# Changing a minibinder against a plastocyanin-like domain

A phenylalanine stands out at this site on a plastocyanin-like domain-containing protein from Alphaproteobacteria. It shares a helical stretch with a leucine and two methionines, next to a cluster of histidines.

Target sequence: MVAANAVDLSLETSLSAAKPLGLRDADITIPLRLGGDMNQYVWSLNGSTWPNPDVLMIKAGQRVVIDMTNHSMMSHPMHLHGHAFQVVAINGQTLNGAVRDTVLVPPMGGVRIAFDADNQGRWALHCHNLFHMMSGMMTEVRYAGVV

Starting binder, 86 residues: VKIIRLRFSQRQEDNIDDLIRAIRTIRDAILSAFEAAGLSPEEMAKALAAADVDYEARDGTETYTMRLPNGDDELVIIIEFSDDAR

This is the structural model for those sequences.
């Protein structure tokens, strides 16, 4: 079995942001369960698969936290369009982590990311492994009022 | 060796509809090729899990070259995202 985009998890845990987000309570915390099955090669977010994802609704001005939990035996590099996010926890350990647009979520682990909803639109959130994305691991982050 | 080439316009981050369309096209091309080769769903899953992918970016073009087992043969899918419409 060959993964297309392996990323060293130990590097993620050692990084810290040069310019972290300001301290602010989350206005919304959205759970995102990464699921899947190597035998059927179906990869899901919150029990749904593309092209029928569970759309994640946010509002302009919110501090958004996405609490990703990986219920599979594969790592998933998760990529958010339109925003840079700060990694704020890995496997329950709070971090003043890196600001980026992609983060690896380890097998059976968790990553919490935070960003400010300051870019109105409809934005993809998906596994950056092309095979996982096309096998269902894609959803949309949509601002209220955008169609 | 069977080779499939798919070409898409360069994605902007705010064009989710184009991204969805591209992913659907890629998925359909792979599934069609596997069905033509007579792979069972289990064999299709194993082929995807065993895939080898090369990525290259140059001069505004991103290219993914996916090599997948396809029975006793190989399926190669070349996916380009570029500024030129096709």
């Amino acid at each position: 079995m060959v993964a297309a985009n392996a990323v060293d998890l130990s590097l993620e845990t050692s990084l810290s942001a040069a310019k972290p987000l300001g301290l602010r309570d989350a206005d919304i915390t959205i759970p995102l369960r990464l699921g899947g099955d190597m035998n059927q090669y179906v990869w899901s977010l919150n029990g749904s698969t593309w092209p029928n994802p569970d759309v994640l609704m946010i509002k302009a001005g919110q501090r958004v936290v996405i609490d990703m939990t990986n219920h599979s035996m594969m790592s998933h590099p998760m990529h958010l369009h339109g925003h840079a996010f700060q990694v704020v926890a890995i496997n329950g350990q709070t971090l003043n982590g890196a600001v980026r647009d992609t983060v690896l979520v380890p097998p059976m682990g968790g990553v919490r990311i935070a960003f400010d909803a300051d870019n109105q639109g409809r934005w993809a959130l998906h596994c950056h492994n092309l095979f996982h994305m096309m096998s269902g691991m894609m959803t949309e982050v949509r601002y209220a009022g955008v169609v | 060796v069977k080779i499939i080439r798919l070409r898409f316009s360069q994605r902007q981050e705010d064009n989710i509809d184009d991204l969805i369309r591209a992913i659907r096209t890629i998925r359909d091309a792979i599934l069609s090729a596997f069905e033509a080769a007579g792979l069972s769903p289990e064999e299709m899953a194993k082929a995807l899990a065993a895939a080898d992918v090369d990525y290259e970016a140059r001069d505004g073009t991103e290219t993914y070259t996916m090599r997948l087992p396809n029975g006793d043969d190989e399926l190669v899918i070349i996916i380009e995202f570029s500024d030129d419409a096709r």

That phenylalanine, target F131, forms a hydrophobic patch with L130, M133 and M134, which the binder covers using two helices and nearby strands. Every structure and binding effect here comes from computation rather than measurement. Each candidate is made from and compared with the baseline, the best design so far.

## E13->D and L48->V

Binder loop residue E13 rests on target H81 and shares a backbone hydrogen bond with it, while L48 in helix 2 touches target Y41 and F131. The pair is predicted to be harmful, and no reliable pose emerges. Both side chains become shorter and may lose reach, but their effects cannot be separated.

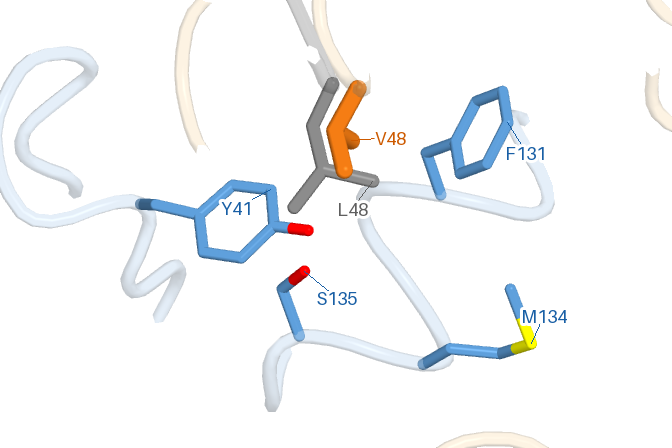
L48->V near target Y41 and F131, with the old side chain gray, the new one orange and target residues blue. Only one of the repeated predictions is pictured each time, with dashes for its possible hydrogen bonds; a bond that most other predictions lack is treated as absent in the text.

## I16->L

I16, in binder helix 1, lies against target R122, A124, M138 and E140. Predicted binding is essentially unchanged, so the baseline stays. Leucine keeps all these contacts except M138, suggesting that a similar hydrophobic volume serves about equally well.

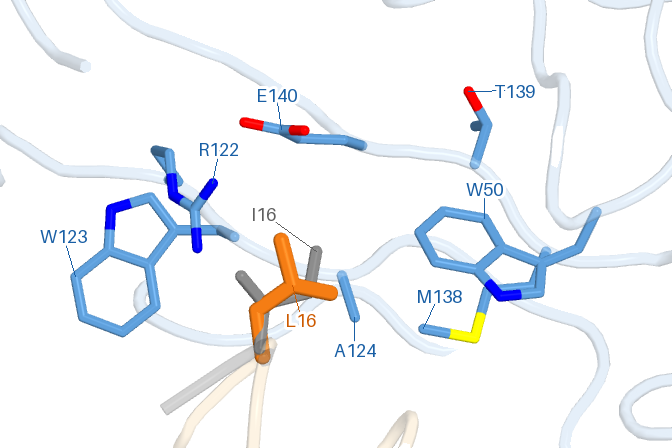
I16->L beside target R122, A124, M138 and E140.

## D14->M and A45->S

Binder loop residue D14 grazes target W123, and A45 in helix 2 meets target Q40. The candidate is inferior by the score. It cannot be placed confidently, so contacts do not reveal whether the lost charge or the new hydroxyl matters.

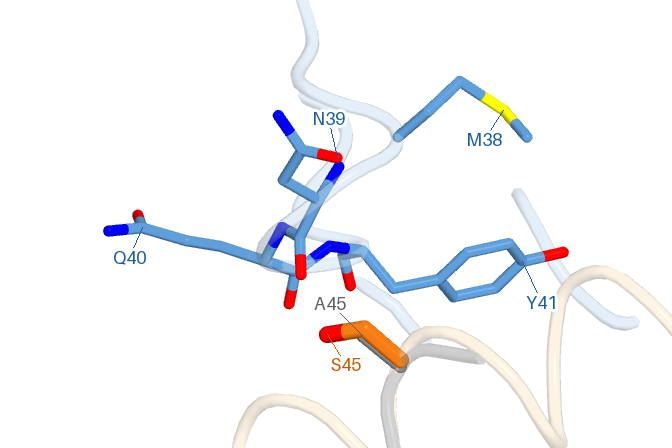
A45->S, laid onto the earlier pose, near target Q40 and Y41.

## D17->H and A45->L

D17 in binder helix 1 forms a salt bridge with target R122, while A45 sits against target Q40. Predicted binding is reduced, with no dependable pose. Losing the charge pair or crowding Q40 with leucine could each be responsible.

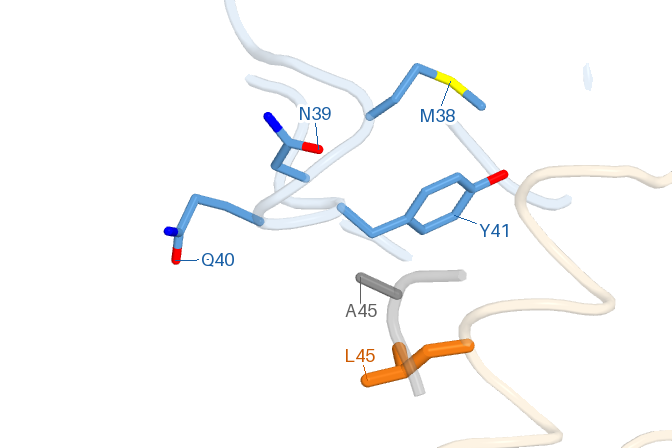
A45->L near target N39, Q40 and Y41.

## E13->G and L19->A

Binder E13 contacts target H81, and L19 in helix 1 touches target M138. Together the changes are predicted to be harmless, but are not kept. Both small residues only brush the target, and the pose shifts. New contacts, including a backbone hydrogen bond between binder I16 and target R122, may offset the lost packing.

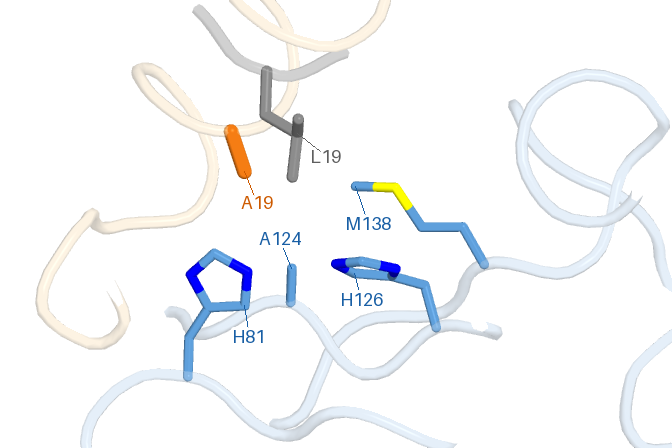
L19->A near target H81, A124 and M138.

## E13->I and L48->W

Binder E13 lies on target H81, and binder L48 on target Y41 and F131. Predicted binding is about the same, and the baseline stands. Isoleucine retains the backbone hydrogen bond, which apparently needs no acidic side chain. Tryptophan meets target F131 and M134 and hydrogen-bonds to S135, but binder I23 and I30 lose target M134, perhaps cancelling any gain.

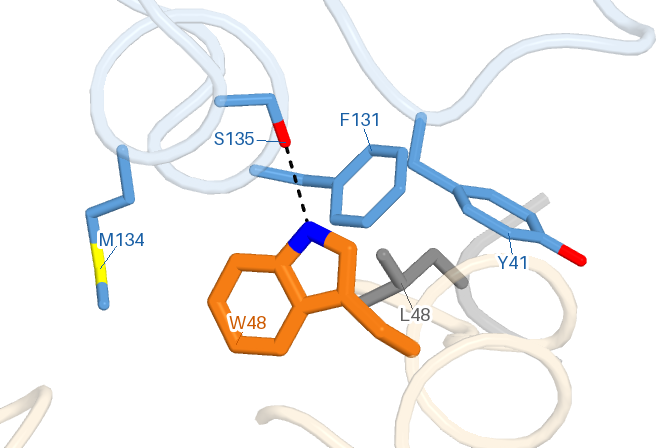
L48->W beside target Y41, F131, M134 and S135.

## I23->N and I30->S

In binder helix 1, I23 touches target M133 and M134, and I30 also touches M134. The candidate is predicted to bind more weakly and has no trustworthy pose. Polar side chains probably cover these greasy methionines poorly, although neither change is tested alone.

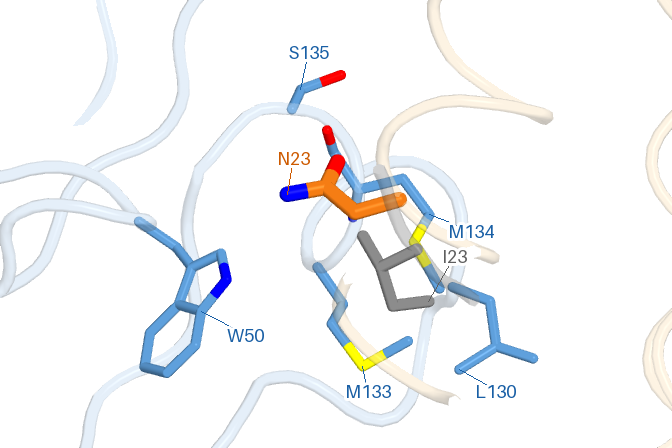
I23->N near target M133 and M134.

## K46->R and Y64->Q

K46 in binder helix 2 has no lasting target contact, while Y64 in strand 3 leans on target L130. Predicted binding is improved, and both changes enter the baseline. Q64 hydrogen-bonds to the backbone of target H128 and L130 and lies against N129 and L130. Elsewhere, binder Y55 gains a hydrogen bond to target N129. R46 still has no steady partner, so the glutamine amide is the likelier contributor, though it is not isolated.

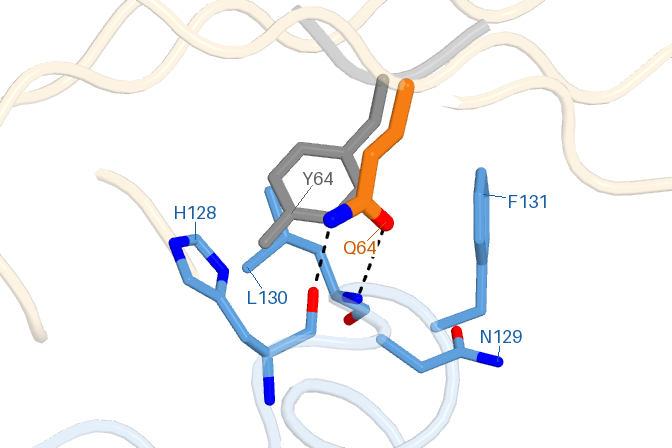
Y64->Q near target H128, N129 and L130, with the old binder laid onto the new pose.

## D14->L

Binder D14 only skims target W123. The change is predicted to be harmless but is not adopted. L14 makes a backbone hydrogen bond to target H81, which requires no particular side chain, and gains and losses elsewhere appear to balance.

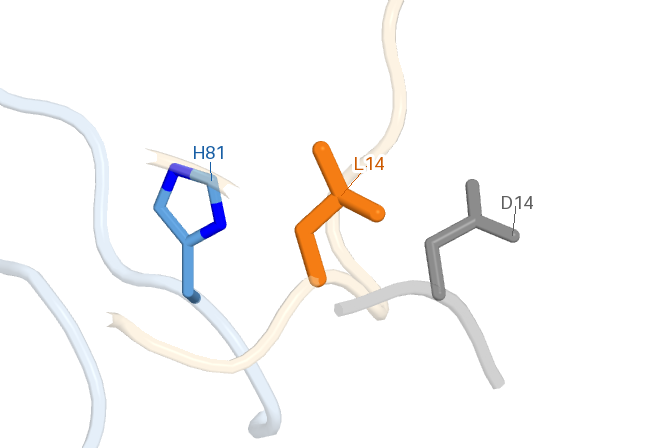
D14->L near target H81, with the old binder laid onto the new pose.

## F8->R

F8 in binder strand 1 rests on target L130. The candidate is level by the score, so F8 stays. Arginine finds no consistent partner, while binder A49 gains target M38. This aromatic contact seems dispensable.

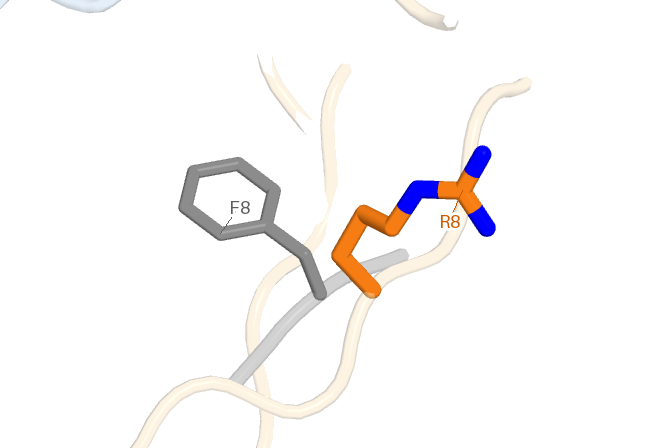
F8->R, with the old binder laid onto the new pose and no target residue close enough to draw.

## I26->M

I26 in binder helix 1 touches target M134. The candidate is predicted to bind far more tightly and becomes the baseline. M26 touches the same residue, binder A49 gains target M38, and binder Y55 loses its hydrogen bond. A flexible, unbranched chain may fit the patch better, but the contacts do not explain so large a gain.

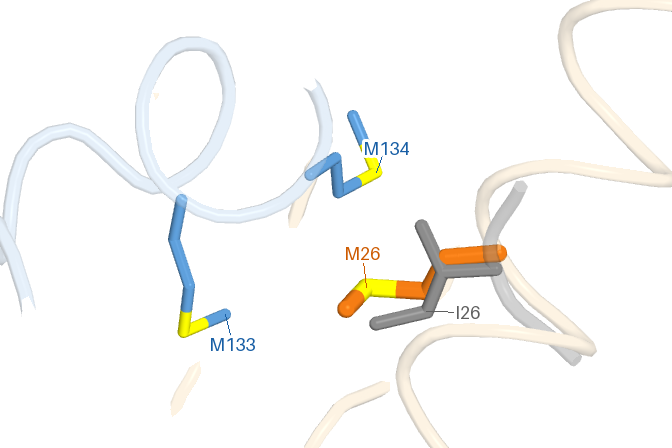
I26->M beside target M133 and M134.

## I16->L and V53->E

Binder I16 contacts target R122, A124, M138 and E140, and V53 in helix 2 contacts target F131. The pair is superior by the score and is carried forward. L16 trades target M138 for W50 and forms a backbone-to-backbone hydrogen bond with R122, while E53 has no stable contact. Binder D14, N15 and M26 gain target H81, W123 and L130, respectively. Since I16->L alone is neutral on the starting design, the benefit may depend on E53 or on the newer baseline.

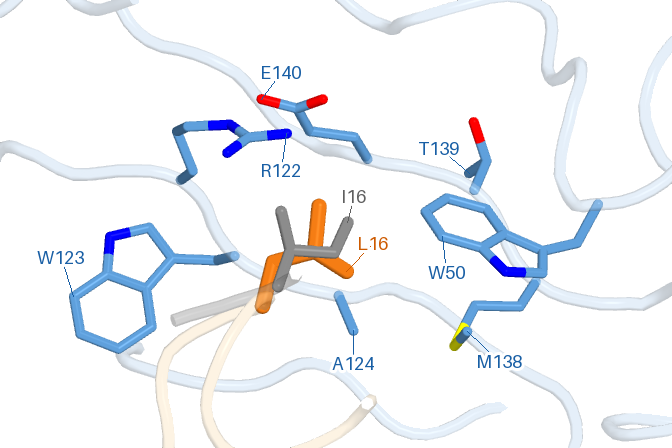
I16->L among target W50, R122, A124 and E140.

## Q10->V and Q12->R

Q10 in binder strand 1 hydrogen-bonds to target H79, H126 and H128. Binder loop residue Q12 makes backbone-mediated hydrogen bonds along target L80 to H83. The pair is predicted to be harmful. V10 loses contact, while R12 keeps the bond to target H81 and adds a salt bridge with D101 and a hydrogen bond to T102. These additions apparently fail to replace the glutamines' network.

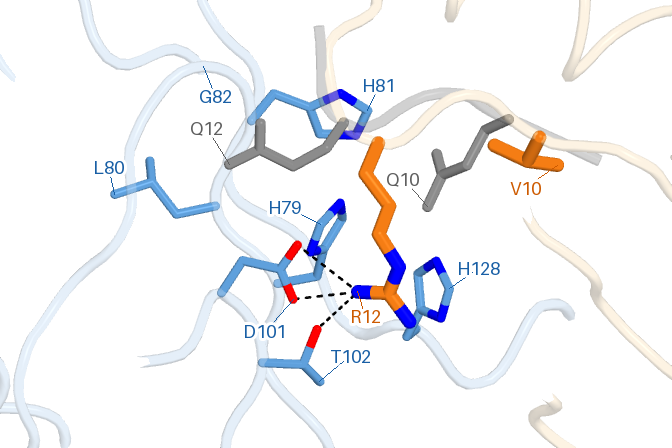
Q10->V and Q12->R near target H79, H81, D101 and H128.

## I30->L

I30 in binder helix 1 spans target F131 and M134. Predicted binding is reduced. Leucine retains only M134, suggesting that side-chain shape matters here as well as hydrophobicity.

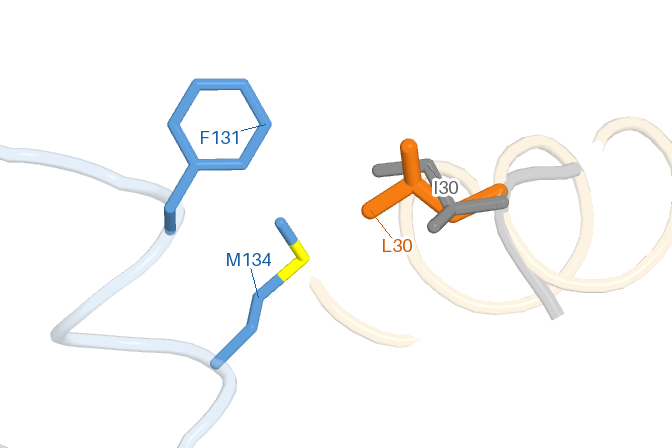
I30->L beside target F131 and M134.

## I20->G and F81->L

I20 in binder helix 1 meets target W50, and F81 in strand 4 covers target H128 and L130. The candidate is far inferior by the score. Glycine hardly reaches W50, leucine keeps only H128, and the pose moves, losing backbone hydrogen bonds to target H81 and R122. Reduced packing is a likely cause, and glycine may also loosen the helix.

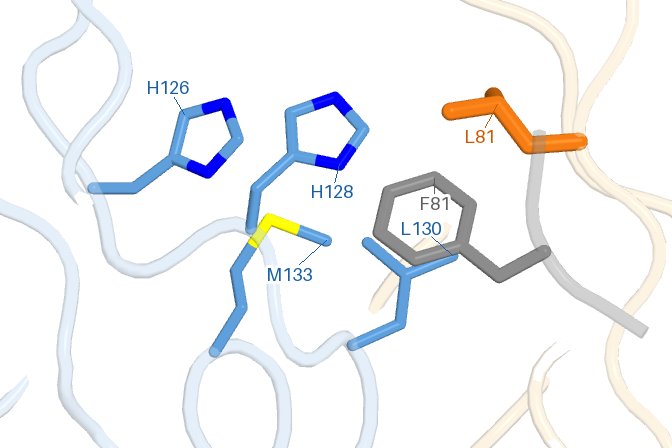
F81->L near target H128 and L130.

## Y55->V and I79->A

Binder loop residue Y55 lightly touches target P77, while I79 in strand 4 presses on target L130 and F131. Predicted binding is greatly reduced. V55 just reaches target N129, A79 scarcely meets the patch, and binder I30 loses target F131. A gap over the patch is plausible, although the tyrosine's removal may contribute.

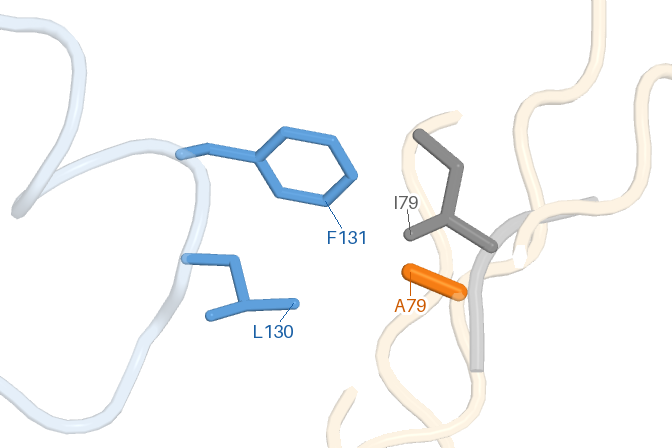
I79->A beside target L130 and F131.

## The final design and what the target wants

The best design carries I16->L, I26->M, K46->R, V53->E and Y64->Q. It is predicted to bind far more tightly than the start, with a confidently modelled interface.

Final sequence: VKIIRLRFSQRQEDNLDDLIRAIRTMRDAILSAFEAAGLSPEEMARALAAADEDYEARDGTETQTMRLPNGDDELVIIIEFSDDAR

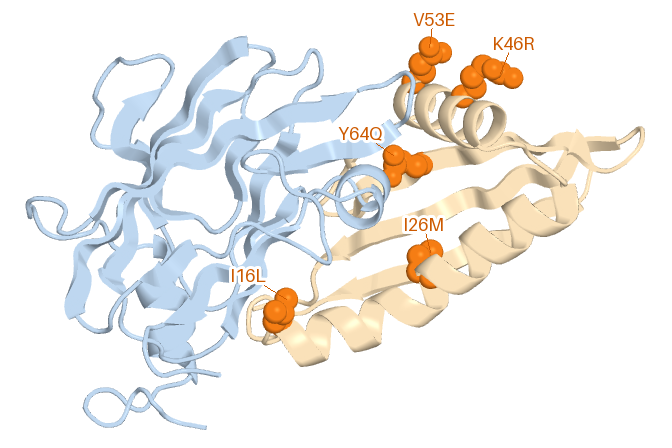
The final complex, with the target pale blue, the binder pale orange and side chains that differ from the start as orange spheres.

The predictions favor close hydrophobic cover of target L130, F131, M133 and M134, supplied by binder I23, M26, I30, L48, M66, I79 and F81. Single changes support methionine at 26 and isoleucine at 30, while the rest is inferred from paired changes or contacts. Nearby, binder L16 and I20 cover target W50, and acidic D17 pairs with target R122.

Around the target's histidines and N129, the predictions favor hydrogen-bonding amides, with glutamine at binder positions 10, 12 and 64. They argue against shrinking the main packing residues, making 23 and 30 polar together, or trading the glutamine network for a salt bridge.